# Editing a nanobody against the Rho-binding antiterminator of Serratia proteamaculans

Target, the Rho-binding antiterminator: MNRYQPINCDLHDFLEIACLYGYRLDVELVNGQRFQATALTIQTLANEGEFIYFDNQQVCRLDHLSAITPKERDALFGRIALTE

Starting nanobody (VHH), numbered sequentially along the chain: QVQLVESGGGLVQAGDSLRLSCAASGRTDDLLTSGWFRQALGKEREFVAVIDWIFGNKYYTDSVKGRFTISRDNAKNTVYLQMNSLKPEDTAVYYCARTMLLIISPNVSENDFGYWGQGTQVTVSS

Structure prediction before any mutation:
């Protein structure tokens, strides 16, 4: 059950945009944890899945994200639900 | 339902060793990092050590480096903290914790962790 399940391509694109513009995100995890951090990059770790790296030196597997919301008023998107 | 149960605490003399254990039950497949925190009387709870379940990377707070070792046993779903050369300032309640996050630095906050044990007392007398 620890195997990565790839997320929807459109949702992946929002995460890439967040990394490109360096958005500070409200991050919601599937287990109810929440935090704020700036998106840095997404990396694929062989045989482990895809991970987003944050400026607080936390790393989150993409399928553990429940939602992201950029804090910038002029962000290209609002709250995006990633579960489904 | 995830449950974390610490054991191995007690009263020891300065210079002694103790080994703490944290047994996990329930669905822990997505909980990628385990850690130990401690809270001394009158102080805030502080990070002690973390280990991840993917790569086995370990990080420690500076005051315990070289004396404490965190380890894991995948078959028993158990995390250990081997505490050597104990000092009176190590006296605290020690908590086991787990999180979905993969932690890649010693910059660790208790707010990163969503699952906690009840704690076990370690008392080091001089």
């Amino acid at each position: 059950m620890n195997r990565y399940q790839p997320i929807n391509c459109d949702l992946h694109d929002f995460l890439e945009i967040a990394c490109l513009y360096g958005y500070r995100l409200d991050v919601e995890l599937v287990n109810g944890q929440r935090f704020q951090a700036t998106a840095l990059t997404i990396q694929t770790l062989a045989n482990e899945g895809e991970f987003i790296y944050f400026d607080n030196q936390q790393v989150c597997r993409l399928d553990h994200l429940s939602a992201i919301t950029p804090k910038e008023r002029d962000a290209l998107f609002g709250r995006i639900a990633l579960t489904e | 339902q995830v449950q974390l149960v610490e054991s191995g605490g007690g009263l020891v003399q300065a210079g002694d060793s103790l080994r703490l254990s944290c047994a996990a039950s329930g669905r822990t497949d997505d909980l990628l990092t385990s850690g130990w925190f401690r809270q001394a009387l009158g102080k805030e709870r502080e990070f002690v050590a973390v280990i991840d379940w993917i790569f086995g990377n370990k990080y420690y707070t500076d005051s315990v480096k070289g004396r404490f070792t965190i380890s894991r046993d995948n078959a028993k779903n158990t995390v250990y903290l081997q505490m050597n050369s104990l000092k009176p300032e190590d006296t605290a309640v020690y908590y086991c914790a787990r999180t979905m996050l993969l932690i890649i630095s010693p910059n660790v906050s208790e707010n990163d962790f969503g699952y906690w044990g009840q704690g076990t007392q370690v008392t080091v007398s001089s």

Every structure and binding call here comes from computational prediction, and none has been measured.

## Candidate N111S

The starting design is the first template. Its N111, in CDR3, only grazes the target's Q33, and the edit shortens it to serine. N111S — predicted call: no difference.

S111 makes the same glancing contact, which suggests that the asparagine's amide adds little here. The template keeps N111.

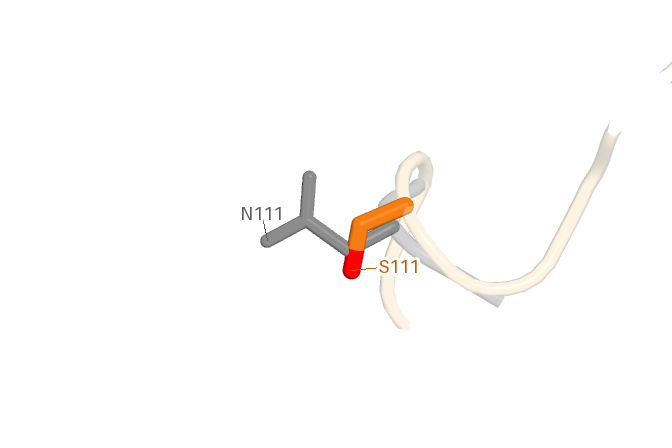
N111S, with the old side chain in gray and the new one in orange; target residues, blue in the close-ups, are too distant to be drawn here. Dashes in these pictures mark polar contacts in a single prediction; the text goes by what most predictions agree on, which may be fewer bonds.

## Candidate D30T

The binder's D30, in CDR1, forms a salt bridge with the target's R61. It also hydrogen-bonds to and rests against H64, on a target helix. Looking at D30T today, the predicted call is that it reduces binding.

T30 still leans on H64, but the salt bridge and hydrogen bond are gone. A neutral hydroxyl seems a poor substitute for a carboxylate facing arginine. D30 stays.

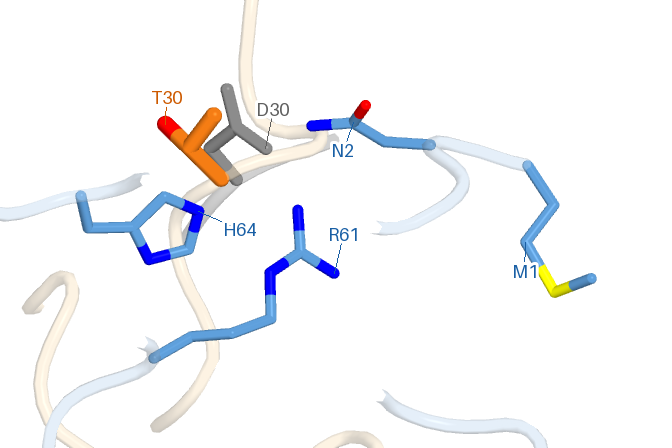
D30T beside the target's M1, N2, R61 and H64.

## Candidate L32N

L32, also in the binder's CDR1, lies against the target's H64. Against the target, the L32N variant is predicted to perform worse than the template.

N32 hardly reaches H64, and the binder's D30 loses its hydrogen bond to that histidine. Leucine's hydrophobic bulk may help to seat this part of CDR1 in a way the smaller amide cannot. The edit is dropped.

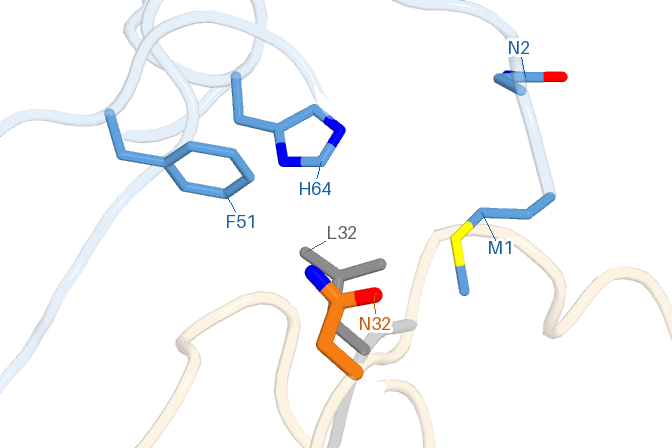
L32N with the target's M1, N2, F51 and H64.

## Candidate L102D

In CDR3, the binder's L102 makes a backbone-to-backbone hydrogen bond with V59, on a target strand, and also packs against that valine. Against the template, L102D likely loses on binding by a wide margin.

The prediction gives no reliable placement for this binder. A carboxylate pressed against valine would give up water with no charged partner in return, a plausible cause of the loss. L102 is retained.

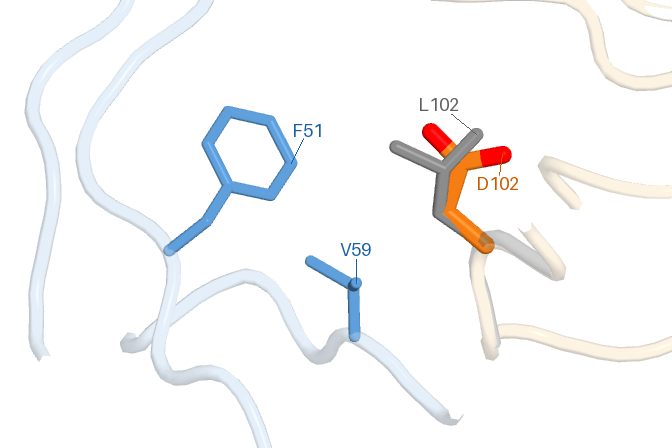
L102D next to the target's F51 and V59.

## Candidate S105V

The binder's S105, further along CDR3, touches the target's Q57 and hydrogen-bonds to it. S105V — predicted call: worse.

V105 keeps the contact with Q57 but has no hydroxyl, and the hydrogen bond disappears. The added hydrophobic bulk apparently offers little in exchange beside a polar glutamine. The template is unchanged.

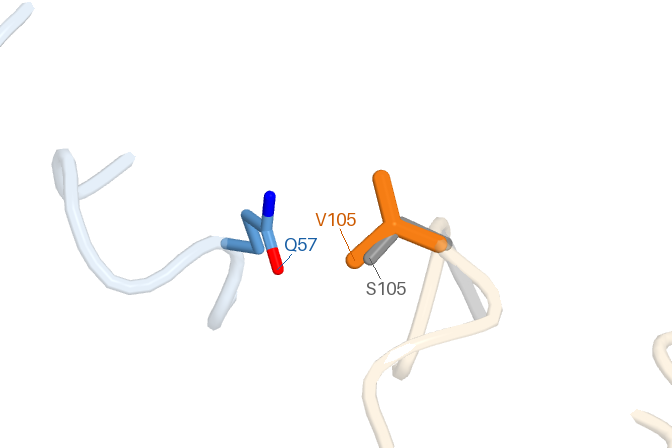
S105V and the target's Q57.

## Candidate D30S

Serine now replaces the binder's D30, the aspartate that engages the target's R61 and H64. On a look at D30S, the predicted call is reduced binding.

S30 merely brushes the target's N2 and H64. Like threonine, it has no charge to offer R61, and it also loses the close fit against the histidine. The aspartate remains.

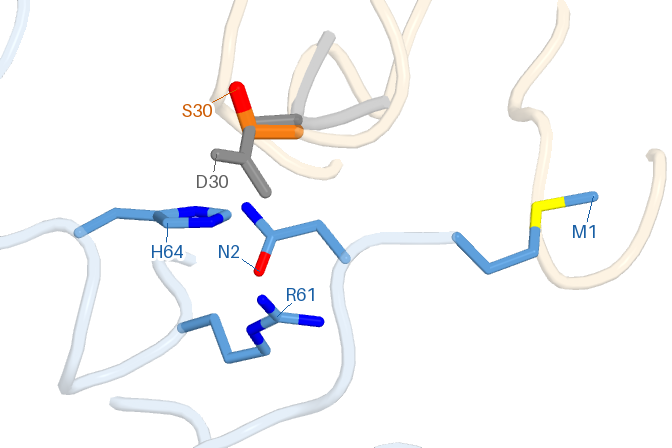
D30S near the target's M1, N2, R61 and H64.

## Candidate S105Y

The binder's S105 is hydrogen-bonded to the target's Q57, and tyrosine puts a hydroxyl at the far end of an aromatic ring. Against the target, the S105Y variant performs worse than the template in the prediction.

The modelled complex is too uncertain for its contacts to be read. The ring may be too large for the site, or may hold its hydroxyl too far out. S105 stays.

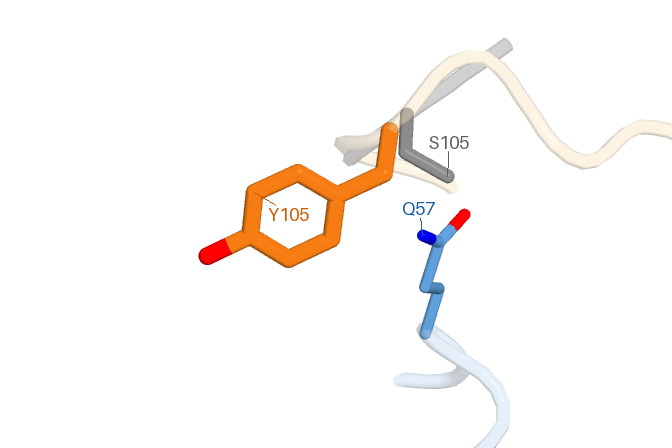
S105Y alongside the target's Q57.

## Candidate I104L

The binder's I104, in CDR3, lies across the target's strand residues Y53, Q57 and V59. Leucine has the same size but branches further from the backbone. Against the template, I104L likely ties on binding.

L104 keeps only the V59 contact. The contacts do not explain why this costs so little, though hydrophobic cover over V59 may be what matters most. The template keeps I104.

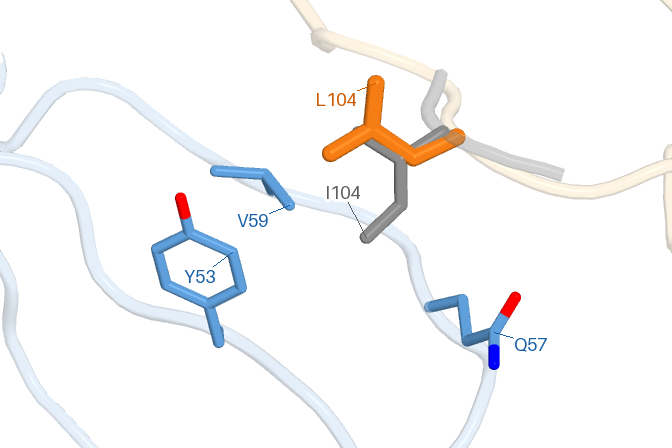
I104L with the target's Y53, Q57 and V59.

## Candidate D30R

This edit reverses the charge of the binder's D30, which pairs with the target's R61 and hydrogen-bonds to H64. D30R — predicted call: much worse.

No dependable binding arrangement emerges. A long, positive side chain would both remove the salt bridge and face the like charge of R61, which could explain a larger loss than with serine or threonine. The edit is set aside.

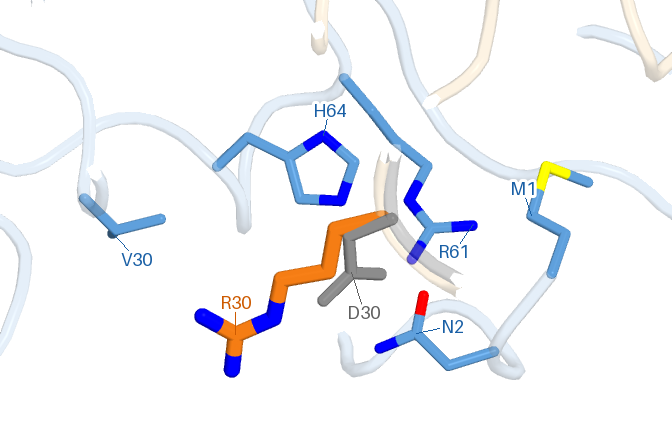
D30R among the target's M1, N2, V30, R61 and H64.

## Candidate D30H

Histidine brings a ring that can donate or accept hydrogen bonds to the spot where the binder's D30 meets the target's R61 and H64. Today's look is at D30H, and the predicted call is that it sharply reduces binding.

The binder's position on the target is unresolved. Histidine supplies no negative charge, and its ring may crowd the target's H64. D30 is kept.

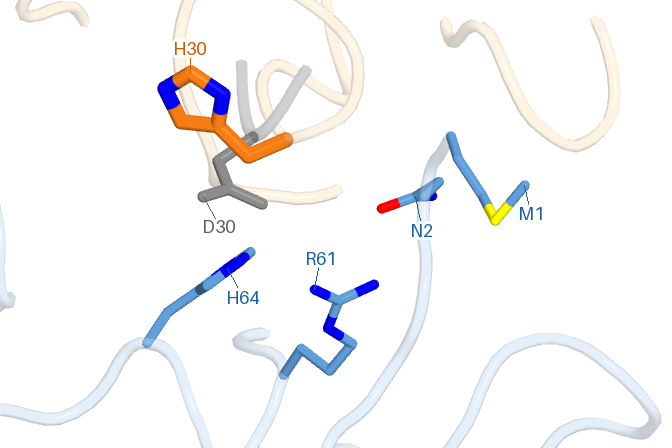
D30H facing the target's M1, N2, R61 and H64.

## Candidate Y115A

The binder's Y115, at the end of CDR3, makes only a faint contact with N31 in a target loop. Against the target, the Y115A variant is expected to perform worse than the template.

A115 has no consistent contact with the target, and the binder's L101 comes away from the target's C60. Because the tyrosine touches so little directly, its role may be to support the shape of CDR3. Y115 carries forward.

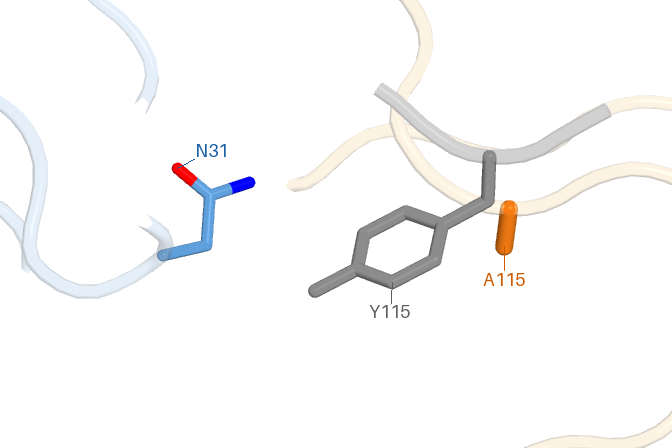
Y115A and the target's N31.

## Candidate D30N

Asparagine has nearly the shape of the binder's D30, the partner of the target's R61 and H64, with an amide in place of the carboxylate. Against the template, D30N likely loses on binding.

The prediction cannot place this variant with confidence. Since the size hardly changes, this is the clearest sign that the negative charge itself matters. The template holds on to D30.

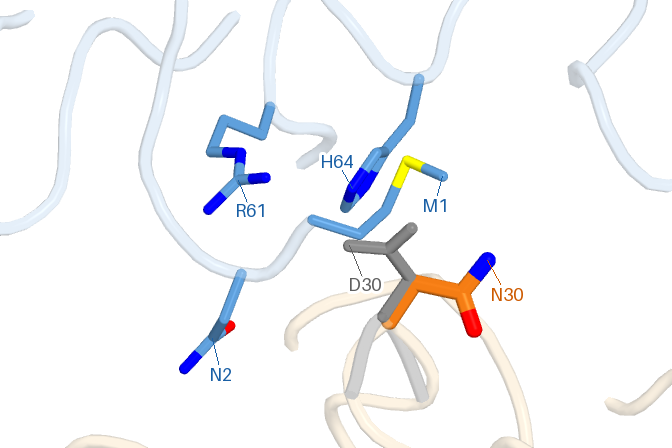
D30N close to the target's M1, N2, R61 and H64.

## Candidate M100S

The binder's M100, in CDR3, nestles against the target's L29, V30, N31 and H64, where strand, loop and helix come together. M100S — predicted call: far worse.

There is no trustworthy model of the complex. Serine is probably too short and polar to fill the space that methionine's flexible, hydrophobic chain occupies. M100 stays.

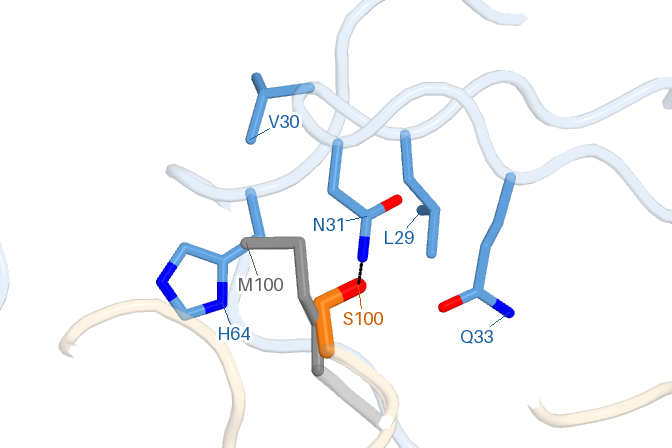
M100S surrounded by the target's L29, V30, N31, Q33 and H64.

## Candidate L32R

The binder's L32 rests on the target's H64, with both the acidic E48 and the basic R61 of the target nearby. For L32R, the predicted call is greatly reduced binding.

The variant finds no well-defined position on the target. Arginine could in principle pair with E48, but it may instead be repelled by R61 or compete with it for the binder's D30. The template keeps its leucine.

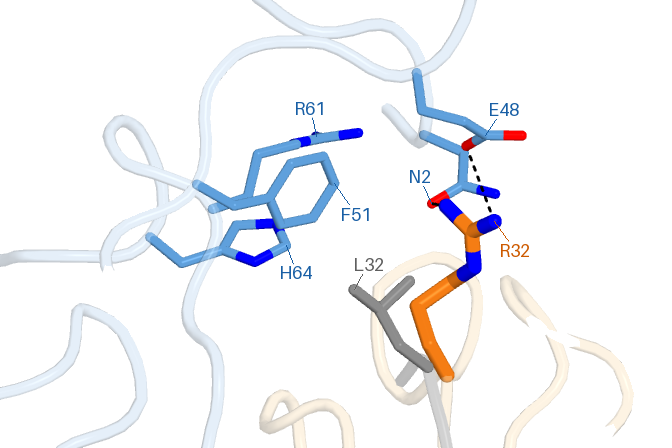
L32R with the target's N2, E48, F51, R61 and H64.

## Candidate S105E

Glutamate offers a longer, charged side chain in place of the binder's S105, which touches and hydrogen-bonds to the target's Q57. Against the target, the S105E variant is computed to perform worse than the template.

E105 preserves both interactions with Q57, and the binder's D29 gains a backbone hydrogen bond to the target's N2. However, the binder's I104 loses contact with Q57. The contacts explain the result only in part. Taken with valine and tyrosine, it suggests that small size matters here as well as hydrogen bonding. S105 remains.

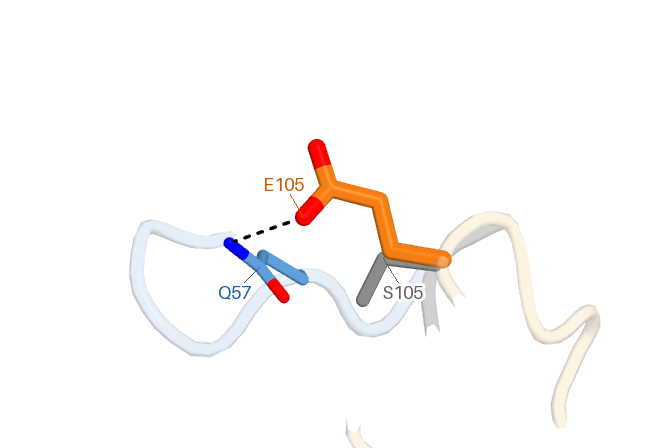
S105E next to the target's Q57.

## Candidate L102I

The binder's L102 lies against the target's V59 and pairs with it through the backbone. Isoleucine moves the side chain's branch to the β-carbon. Against the template, L102I likely wins on binding by a wide margin.

I102 keeps the backbone hydrogen bond and the V59 packing, and now also reaches the target's F51. The binder's neighbouring L101 gives up contact with the target's Q58 and C60. The gain plausibly comes from a better fit on the hydrophobic F51–V59 patch, helped by the preference of β-branched residues for an extended, strand-like backbone. This candidate becomes the template.

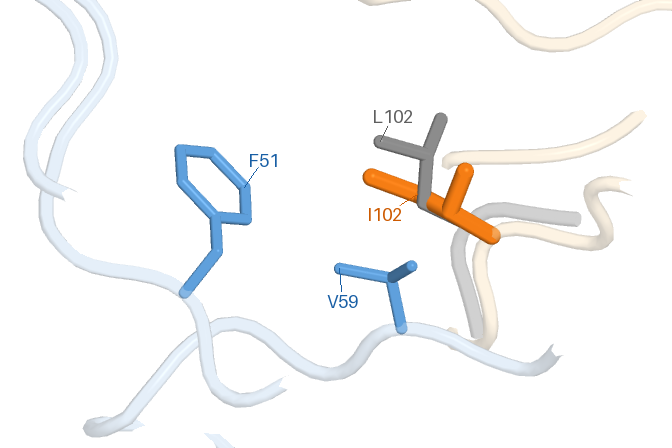
L102I beside the target's F51 and V59.

## Candidate I102N

The new template's I102 covers the target's F51 and V59 and hydrogen-bonds to the V59 backbone. Asparagine is polar but uncharged. I102N — predicted call: much worse.

The binding mode becomes uncertain, as it does with aspartate. The trouble therefore seems to go beyond charge: a short polar side chain is poorly matched to phenylalanine and valine. I102 is retained.

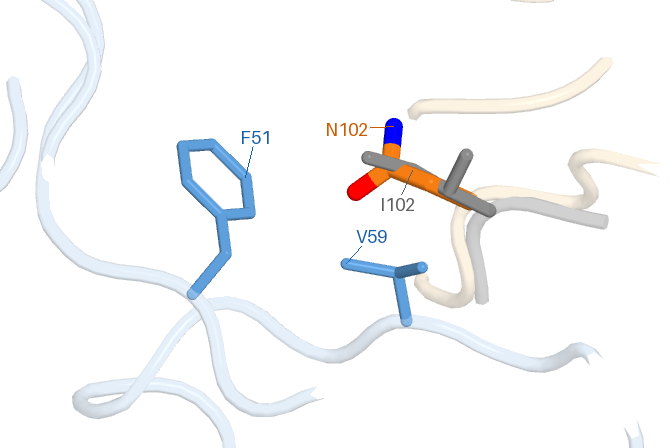
I102N with the target's F51 and V59.

## Candidate L32Y

On the template carrying I102, tyrosine replaces the binder's L32, whose contact is with the target's H64. Looking at L32Y today, the predicted call is that it enhances binding.

Y32 trades H64 for other target residues, packing against F51 and R61 and hydrogen-bonding to E48 and R61. Elsewhere, the binder's M100 picks up contact with the target's L29, L101 returns to the target's C60, and N111 gains a backbone hydrogen bond to the target's Q33.

Tyrosine appears to suit this mixed surface because its ring supplies packing while its neutral hydroxyl can bond with both an acid and a base. Asparagine lacks that reach, and arginine brings a positive charge close to R61. The edit joins the template.

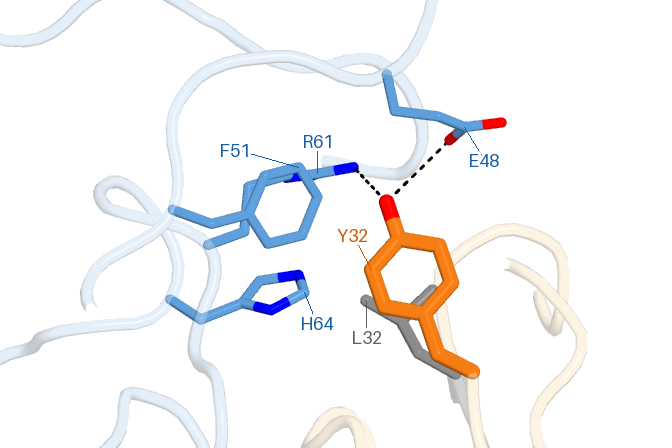
L32Y among the target's E48, F51, R61 and H64.

## The final design and what the target wants

The best design overall carries L102I and L32Y. It is predicted to bind far better than the starting nanobody, and its interface is modelled with confidence.

Final sequence: QVQLVESGGGLVQAGDSLRLSCAASGRTDDLYTSGWFRQALGKEREFVAVIDWIFGNKYYTDSVKGRFTISRDNAKNTVYLQMNSLKPEDTAVYYCARTMLIIISPNVSENDFGYWGQGTQVTVSS

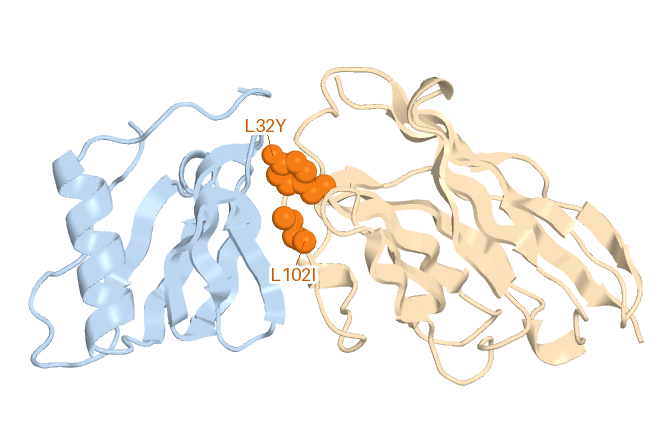
The whole final complex, with the target in pale blue, the binder in pale orange and the side chains changed by L32Y and L102I as orange spheres.

In CDR1, the predictions favor aspartate at binder position 30, facing the target's R61 and H64. At position 32 they favor tyrosine, which lies on the target's F51 and links its E48 and R61.

In CDR3, they favor hydrophobic side chains along the target's strands: methionine at 100 against L29, V30, N31 and H64, and isoleucine at 102 over F51 and V59, with the backbone paired to V59. Position 104 accepts isoleucine or leucine. Position 105 does best with a small serine bonded to the target's Q57, and tyrosine at 115 is worth keeping despite its marginal contact. Asparagine and serine fare alike at 111 in the starting design.

The binder's D29, I54, F55, L101 and D112 also contact the target, but they are never edited, so their preferences remain untested.

The predictions argue against removing or reversing the charge at binder position 30, placing asparagine or arginine at 32, putting short polar residues at 100 or 102, enlarging 105, and trimming 115 to alanine.